# Reading the interface between a minibinder and YbgC

The starting design is a 67-residue minibinder that lies edge to edge with a β-strand of its target, the acyl-CoA thioester hydrolase YbgC. All structures and binding outcomes here come from prediction, not measurement.

Target sequence: MYIAETTLRVRYAETDQMGYVYYGNYASFYEIGRTEALRSLGFSYRQMEEEMGVMMPVLDLHVQFKAPAYYDDELRVEVRIPELPQTRMRFDYRLYNTGGKLINEGSTTLVFVNKASGRPCRAPEALRTVLEPYYT

Starting design: GNLDDDKYVIEVTFRFKDGSFKPSITLTLEYDKESDPSFFTYFLKLVEYFKEKFPDADFSSREYIEN

Here is the predicted structure of the unmutated complex.
Amino acid sequence: MYIAETTLRVRYAETDQMGYVYYGNYASFYEIGRTEALRSLGFSYRQMEEEMGVMMPVLDLHVQFKAPAYYDDELRVEVRIPELPQTRMRFDYRLYNTGGKLINEGSTTLVFVNKASGRPCRAPEALRTVLEPYYT
Amino acid sequence: GNLDDDKYVIEVTFRFKDGSFKPSITLTLEYDKESDPSFFTYFLKLVEYFKEKFPDADFSSREYIEN
Repeated sequence: MYIAETTLRVRYAETDQMGYVYYGNYASFYEIGRTEALRSLGFSYRQMEEEMGVMMPVLDLHVQFKAPAYYDDELRVEVRIPELPQTRMRFDYRLYNTGGKLINEGSTTLVFVNKASGRPCRAPEALRTVLEPYYT
Repeated sequence: GNLDDDKYVIEVTFRFKDGSFKPSITLTLEYDKESDPSFFTYFLKLVEYFKEKFPDADFSSREYIEN
């Protein structure tokens, strides 16, 4: 399966009064991770939307909280694409703190939507072709 | 096993009826005896926020023990 990784540093704006990262910021951390994973495959959301006419809205989101993250933590965001996409694309996320502790896990299921019609469609063939070697 | 060493899992799911895809959001907390109690409070506040924001969503929850 395809696996990508990026790092980010938690900022004050991303924490609440209890010192914990807000829920919504984990969803943003996931988005950073999957966006970078797609870029490493040669795709961007803008390119897919403007050149291929395909949108990728989030259908399902799962966030599993194992331990808190704090201001100035450096988080390693691991993104896994467990399946070759067809009409949907699943991303699995693992977040590790500076000490290597798994603090958060999650997943998103995205659906491919034709931008002009607003109807579901298949994954772009260019994307499937690049990914295919990782699933055999 | 020793119950004091058990990990407890609370899983809550909001399922949305609008739209052709019926999207969902699942929030899961894992905690044990070493977990900060304020982390549990944070999770409960988050669940209440979702209940208030999405009153028409189908809400479900389950709790289980993971060793």

On the binder's second strand, S24, T26, T28 and E30 form backbone hydrogen bonds with target L59, L61, V63 and F65. At one end of this pairing, binder F21 rests against target L59, V111 and P120; at the other, binder E30 forms a salt bridge with target K66. The binder's first helix lies alongside, with F39, Y42, F43, L46 and F50 covering a surface that includes target Y20, Y23 and F65.

Each design is made from, and compared with, the best one so far, called the template.

## 1. I25→F

With I25→F, the design is predicted to bind more weakly than the start. Binder I25, on the pairing strand, only grazes target Y23 and L61. Phenylalanine makes fuller contact with L61, but the binder's S24 backbone loses its hydrogen bond to target D60, and binder Y42 loses contact with target M18. The larger ring may gain its own contact by unsettling others.

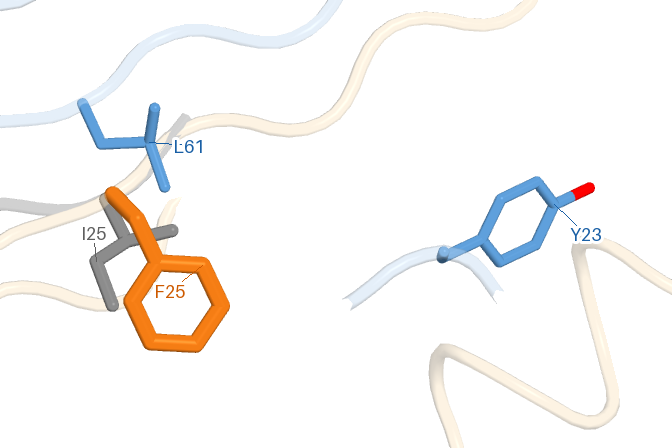
Binder change I25→F, with the old side chain in gray, the new one in orange, and target Y23 and L61 in blue. Each close-up shows one of several predicted models, with close polar atoms joined by dashes; the discussion ignores those that don't recur across predictions.

## 2. P23→K

P23→K raises predicted affinity by a large margin. At this second-strand position, proline and lysine both lie against target L59, so the contacts do not explain the gain. One possibility lies in the backbone: proline has no amide hydrogen and restricts strand geometry, whereas lysine readily adopts an extended shape. This design becomes the template.

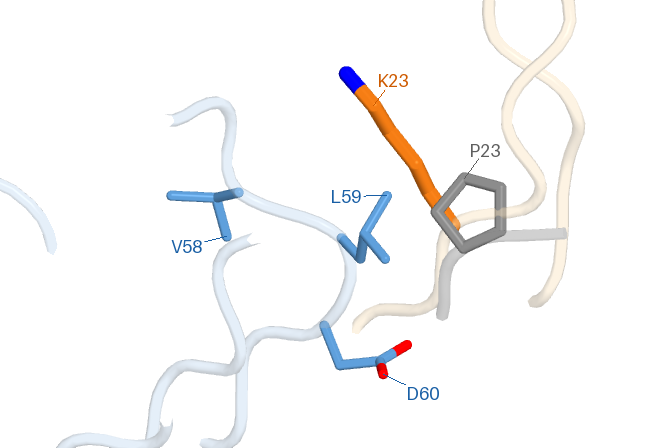
Binder change P23→K beside target V58, L59 and D60.

## 3. F21→P

The calculation strongly disfavors F21→P. In the template, the binder's F21 ring reaches from the second strand into a hydrophobic patch of target L59, V111, V113 and P120. Proline merely brushes target V58 and L59. Binder K23 gains a backbone hydrogen bond with target L59 but also approaches the like-charged target R88. Leaving the patch uncovered is probably the main cost.

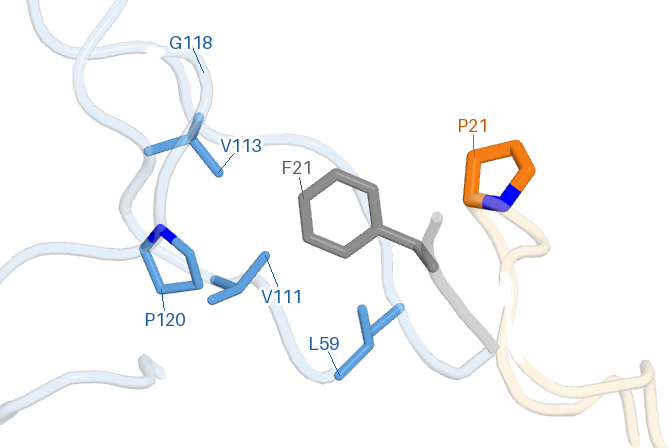
Binder change F21→P with target L59, V111, V113 and P120.

## 4. S38→E

S38→E leaves predicted affinity about where it was. Serine, in the binder's first helix, hydrogen-bonds to target Y20, while glutamate leans against target M18 instead. The exchange appears roughly even, and the template keeps S38.

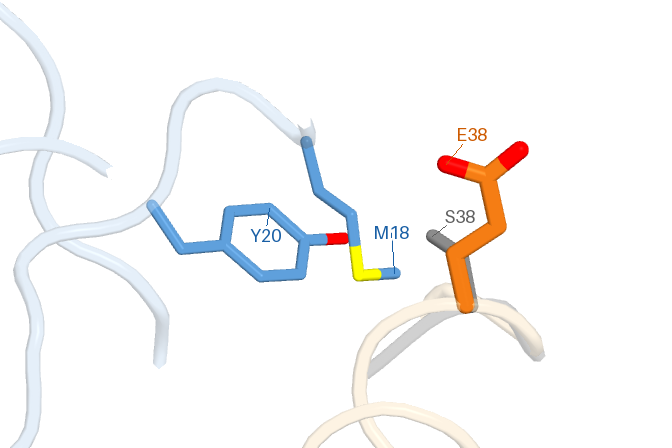
Binder change S38→E near target M18 and Y20.

## 5. K23→F/S38→K

The pair K23→F/S38→K underperforms by a wide margin in silico. Binder F23 touches target V58 as well as L59, and binder K38 replaces the hydrogen bond to target Y20 with packing against M18 and Y20. Elsewhere, binder L27 gains contact with target V63, and binder F39 and Y42 with target Y23.

Against these gains, the binder's S24 backbone loses its hydrogen bond to target D60, and binder F50 leaves target Y23. More packing need not mean a better prediction, although the penalty cannot be assigned to either change alone.

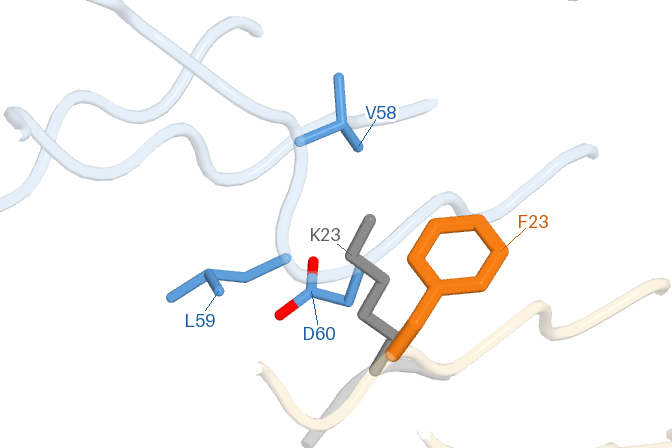
Binder change K23→F beside target V58, L59 and D60.

## 6. L27→I/F39→K

Predicted affinity is much lower with L27→I/F39→K. On the binder strand, either residue at position 27 meets target Y23. In the helix, binder F39 nestles among target Y20, F65, K66, A67 and P68, whereas lysine keeps only K66, touching it and hydrogen-bonding to its backbone.

Binder E30 also loses its hydrogen bonds to target Q64 and the F65 backbone, along with its packing against K66. The ring may therefore help secure this end of the strand pairing, though its removal is not tested alone.

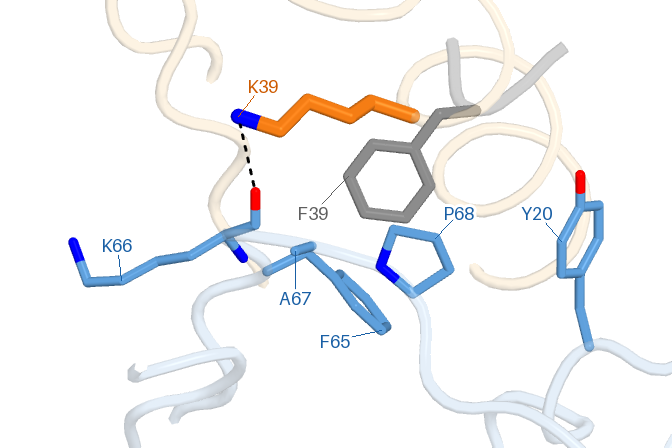
Binder change F39→K among target Y20, F65, K66, A67 and P68.

## 7. S60→T

The calculation is indifferent to S60→T. This position on the binder's third strand makes no lasting target contact with either side chain. A hydrogen bond appears between binder Y49 and target Y23, but brings no evident advantage, and the change is not kept.

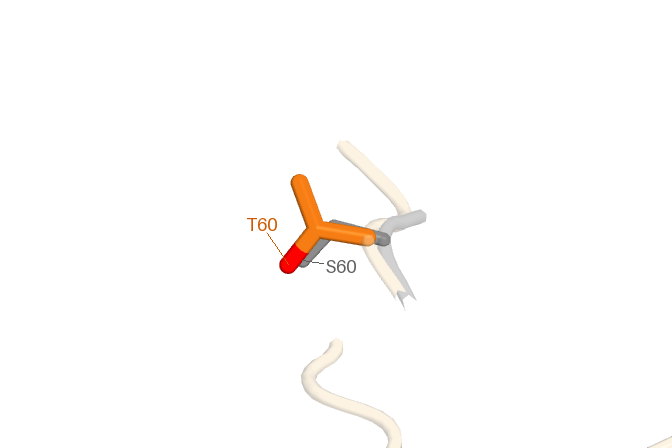
Binder change S60→T, with no target residue close enough to draw.

## 8. F21→R/T26→S

The design carrying F21→R/T26→S is predicted to bind more weakly. Binder S26 preserves threonine's backbone hydrogen bonds to target L61 and V63 and its contact with H62. Binder R21 still touches target L59 and adds a hydrogen bond to the G118 backbone, but gives up V111, V113 and P120. The contacts point to position 21 as the likelier cause, with a polar bond failing to repay lost hydrophobic packing.

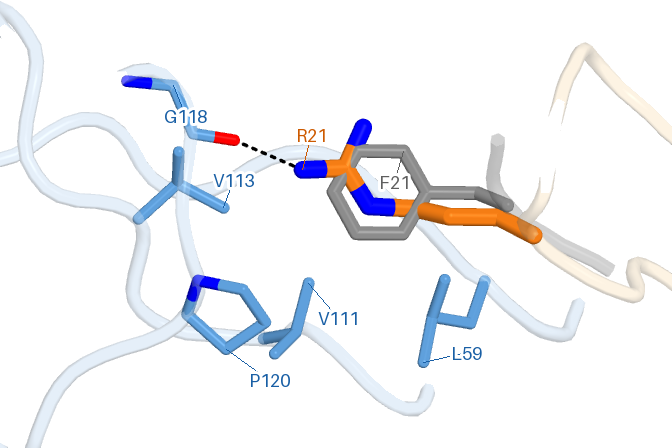
Binder change F21→R with target L59, V111, V113, G118 and P120.

## 9. P37→A

P37→A performs about as well as the template in silico. Neither residue at this position in the binder's first helix holds a contact with the target. Unlike the proline on the pairing strand, this one seems to matter little, and it stays.

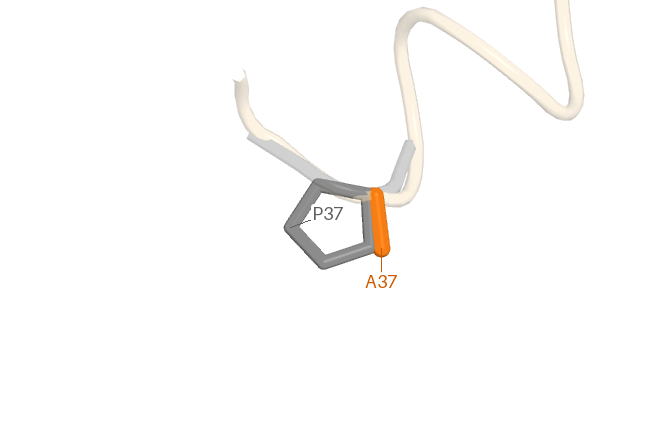
Binder change P37→A, with no target residue within drawing range.

## 10. E11→I

Predicted affinity is essentially unchanged by E11→I. Glutamate on the binder's first strand just skims target H62, and isoleucine has no persistent target contact. So marginal an interaction probably contributes little, and the template stands.

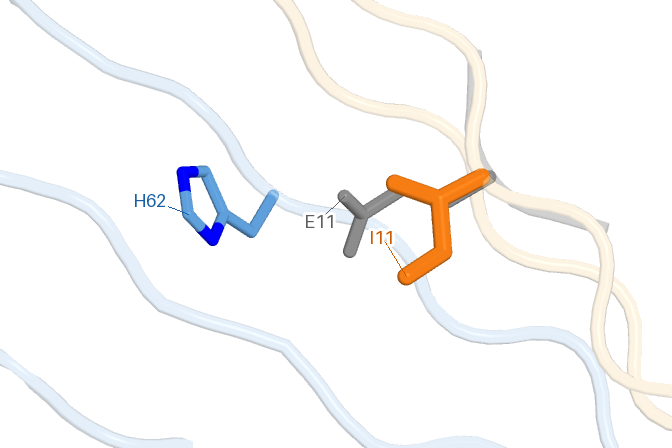
Binder change E11→I near target H62.

## 11. F21→S

F21→S is predicted to bind far more weakly. Serine hardly reaches target L59 and loses the ring's contacts with target V111, V113 and P120. Binder L27 gains contact with target V63, but this evidently does not compensate. A short polar side chain seems poorly matched to a broad nonpolar patch.

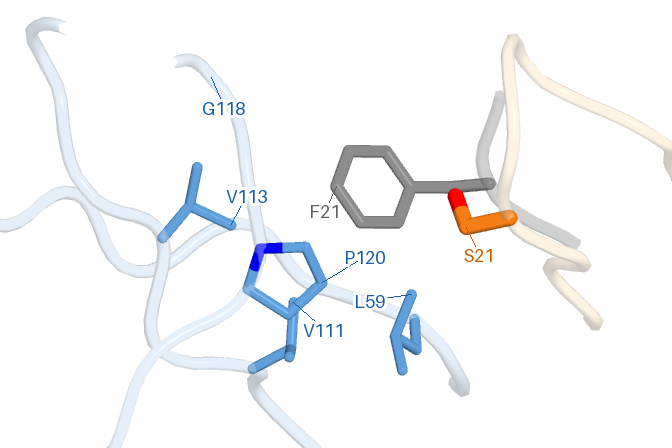
Binder change F21→S facing target L59, V111, V113 and P120.

## 12. F21→K

With F21→K, predicted affinity falls sharply. Of the phenylalanine's target partners, lysine retains only L59. Length alone appears insufficient, since a flexible chain with a charged tip lacks the wide face of a ring. Proline, arginine, serine and lysine differ greatly, yet all lose target V111, V113 and P120, which suggests a shared cause.

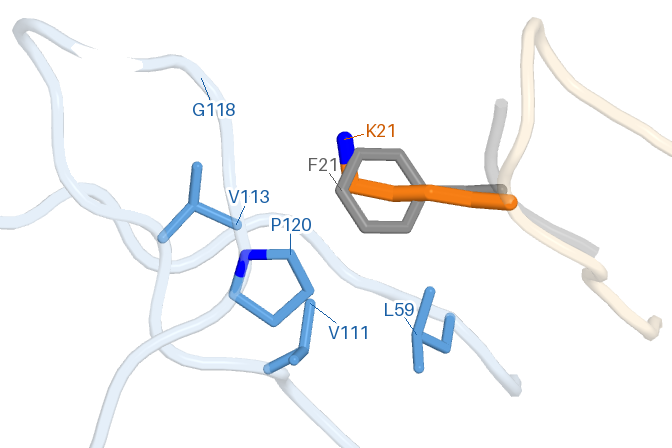
Binder change F21→K facing target L59, V111, V113 and P120.

## 13. Y42→Q

Y42→Q is neither favored nor disfavored by the calculation. In the binder helix, tyrosine lies against target M18 and Y20 and hydrogen-bonds to the V21 backbone. Glutamine contacts target Y20 and Y23 instead. Binder F43 takes over from F50 against target Y23, and binder L27 reaches target V63. The helix seems able to redistribute its contacts at little cost, and the template keeps Y42.

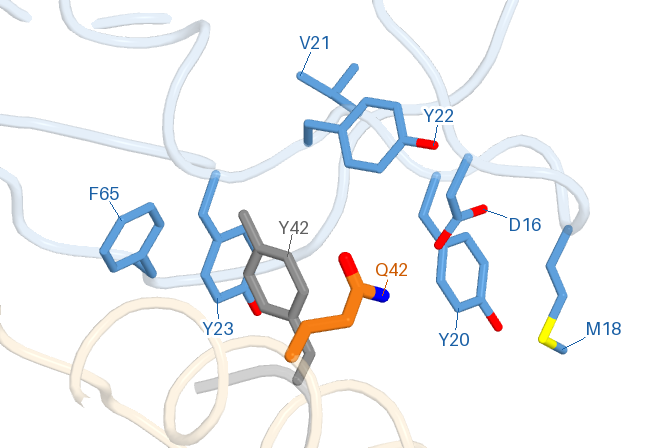
Binder change Y42→Q beside target M18, Y20, V21 and Y23.

## 14. Y42→L/F50→Y

In silico, Y42→L/F50→Y comes out about level with the template. Like glutamine, binder L42 meets target Y20 and Y23 while giving up M18 and the bond to V21. Farther along the helix, binder Y50 loses the contact that phenylalanine makes with target Y23, and binder F43 gains one. Neighboring residues may again be compensating. Neither change is carried forward.

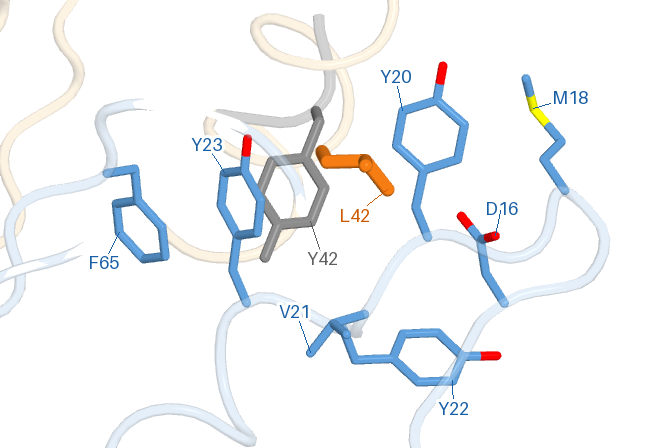
Binder change Y42→L beside target M18, Y20, V21 and Y23.

## 15. F21→W/Y42→W

F21→W/Y42→W outperforms the template in silico. Binder W21 covers the same target residues as phenylalanine, L59, V111, V113 and P120, with a larger aromatic surface. Binder W42 keeps target M18 and Y20, adds F65, and hydrogen-bonds to D16 in place of the V21 backbone.

Tryptophan offers both a broad nonpolar face and a hydrogen-bond donor, so either site could plausibly benefit. This design does not separate them. It becomes the template, carrying both tryptophans along with K23.

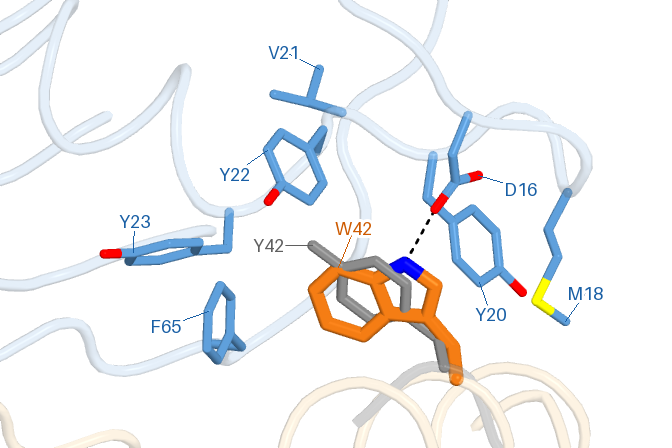
Binder change Y42→W among target D16, M18, Y20 and F65.

## 16. W42→Y/F43→L

W42→Y/F43→L makes little difference to predicted affinity. Binder Y42 keeps the hydrogen bond to target D16 and lies against D16, M18 and Y20, but no longer reaches F65. Binder L43 touches target F65, as phenylalanine does. Binder E30 loses its backbone bond to that residue, and binder E30 and F39 both lose packing against target K66.

The result hints that W21 matters more than W42, but the accompanying change at position 43 prevents a clean comparison. The template retains W42 and F43.

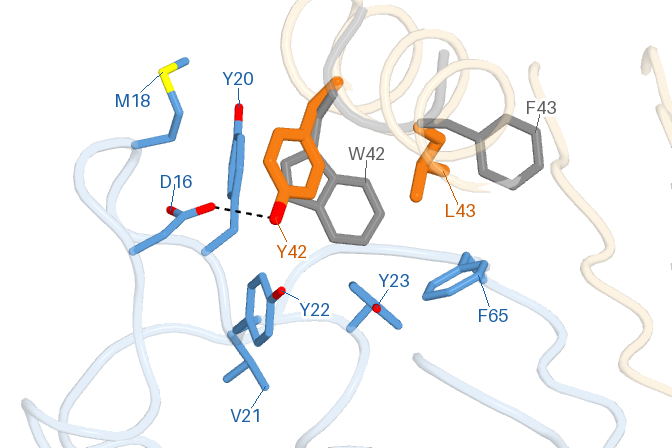
Binder changes W42→Y/F43→L with target D16, M18, Y20 and F65.

## 17. K17→L

The design with K17→L is predicted to bind about as tightly as the template. Neither lysine nor leucine at this site on the binder's first strand engages the target consistently, so the added hydrophobicity presumably has nothing there to act on. K17 stays.

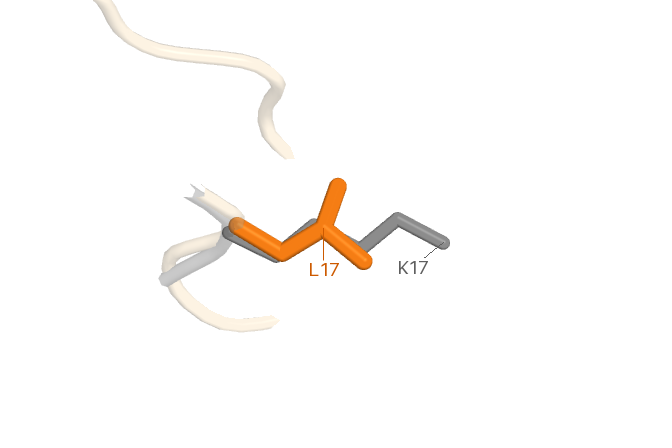
Binder change K17→L, with no target residue near enough to show.

## 18. F54→Y

The calculation shows no real preference for or against F54→Y. This binder loop position has no stable target contact before or after, and the added hydroxyl finds no partner across the interface. The change is not adopted.

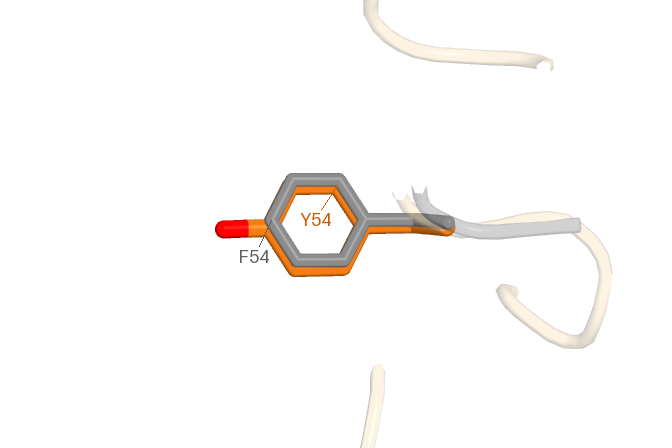
Binder change F54→Y, with the target too distant to draw.

## What the target asks of a binder

The best design overall is design 15, which differs from the start by F21→W/P23→K/Y42→W and is predicted to bind far more tightly.

Final design: GNLDDDKYVIEVTFRFKDGSWKKSITLTLEYDKESDPSFFTWFLKLVEYFKEKFPDADFSSREYIEN

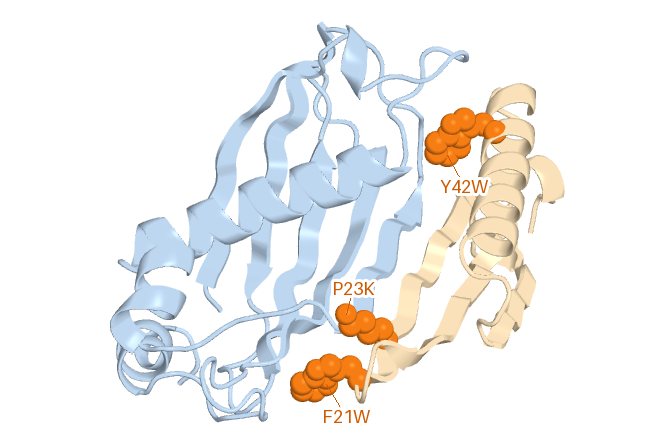
The final complex, with the target in pale blue, the binder in pale orange, and the changed binder side chains W21, K23 and W42 as orange spheres.

The modelled interface rests on a strand pairing, with binder S24, T26, T28 and E30 bonded to the target backbone from L59 to F65. The predictions favor lysine over proline at binder position 23, possibly for its backbone freedom. They disfavor phenylalanine at position 25, and at position 23 when combined with K38, so extra bulk along this strand calls for caution.

Aromatic side chains flank the pairing. At binder position 21, the predictions favor phenylalanine or tryptophan spanning target L59, V111, V113 and P120, and argue against proline, serine or a positively charged residue. They also support keeping binder F39 against target Y20 and F65 through P68, though that evidence comes from a paired change.

Binder position 42 is more permissive: the best design has tryptophan, but designs with tyrosine, glutamine or leucine match their templates in silico. Changes at binder positions with little or no target contact leave predicted affinity about the same.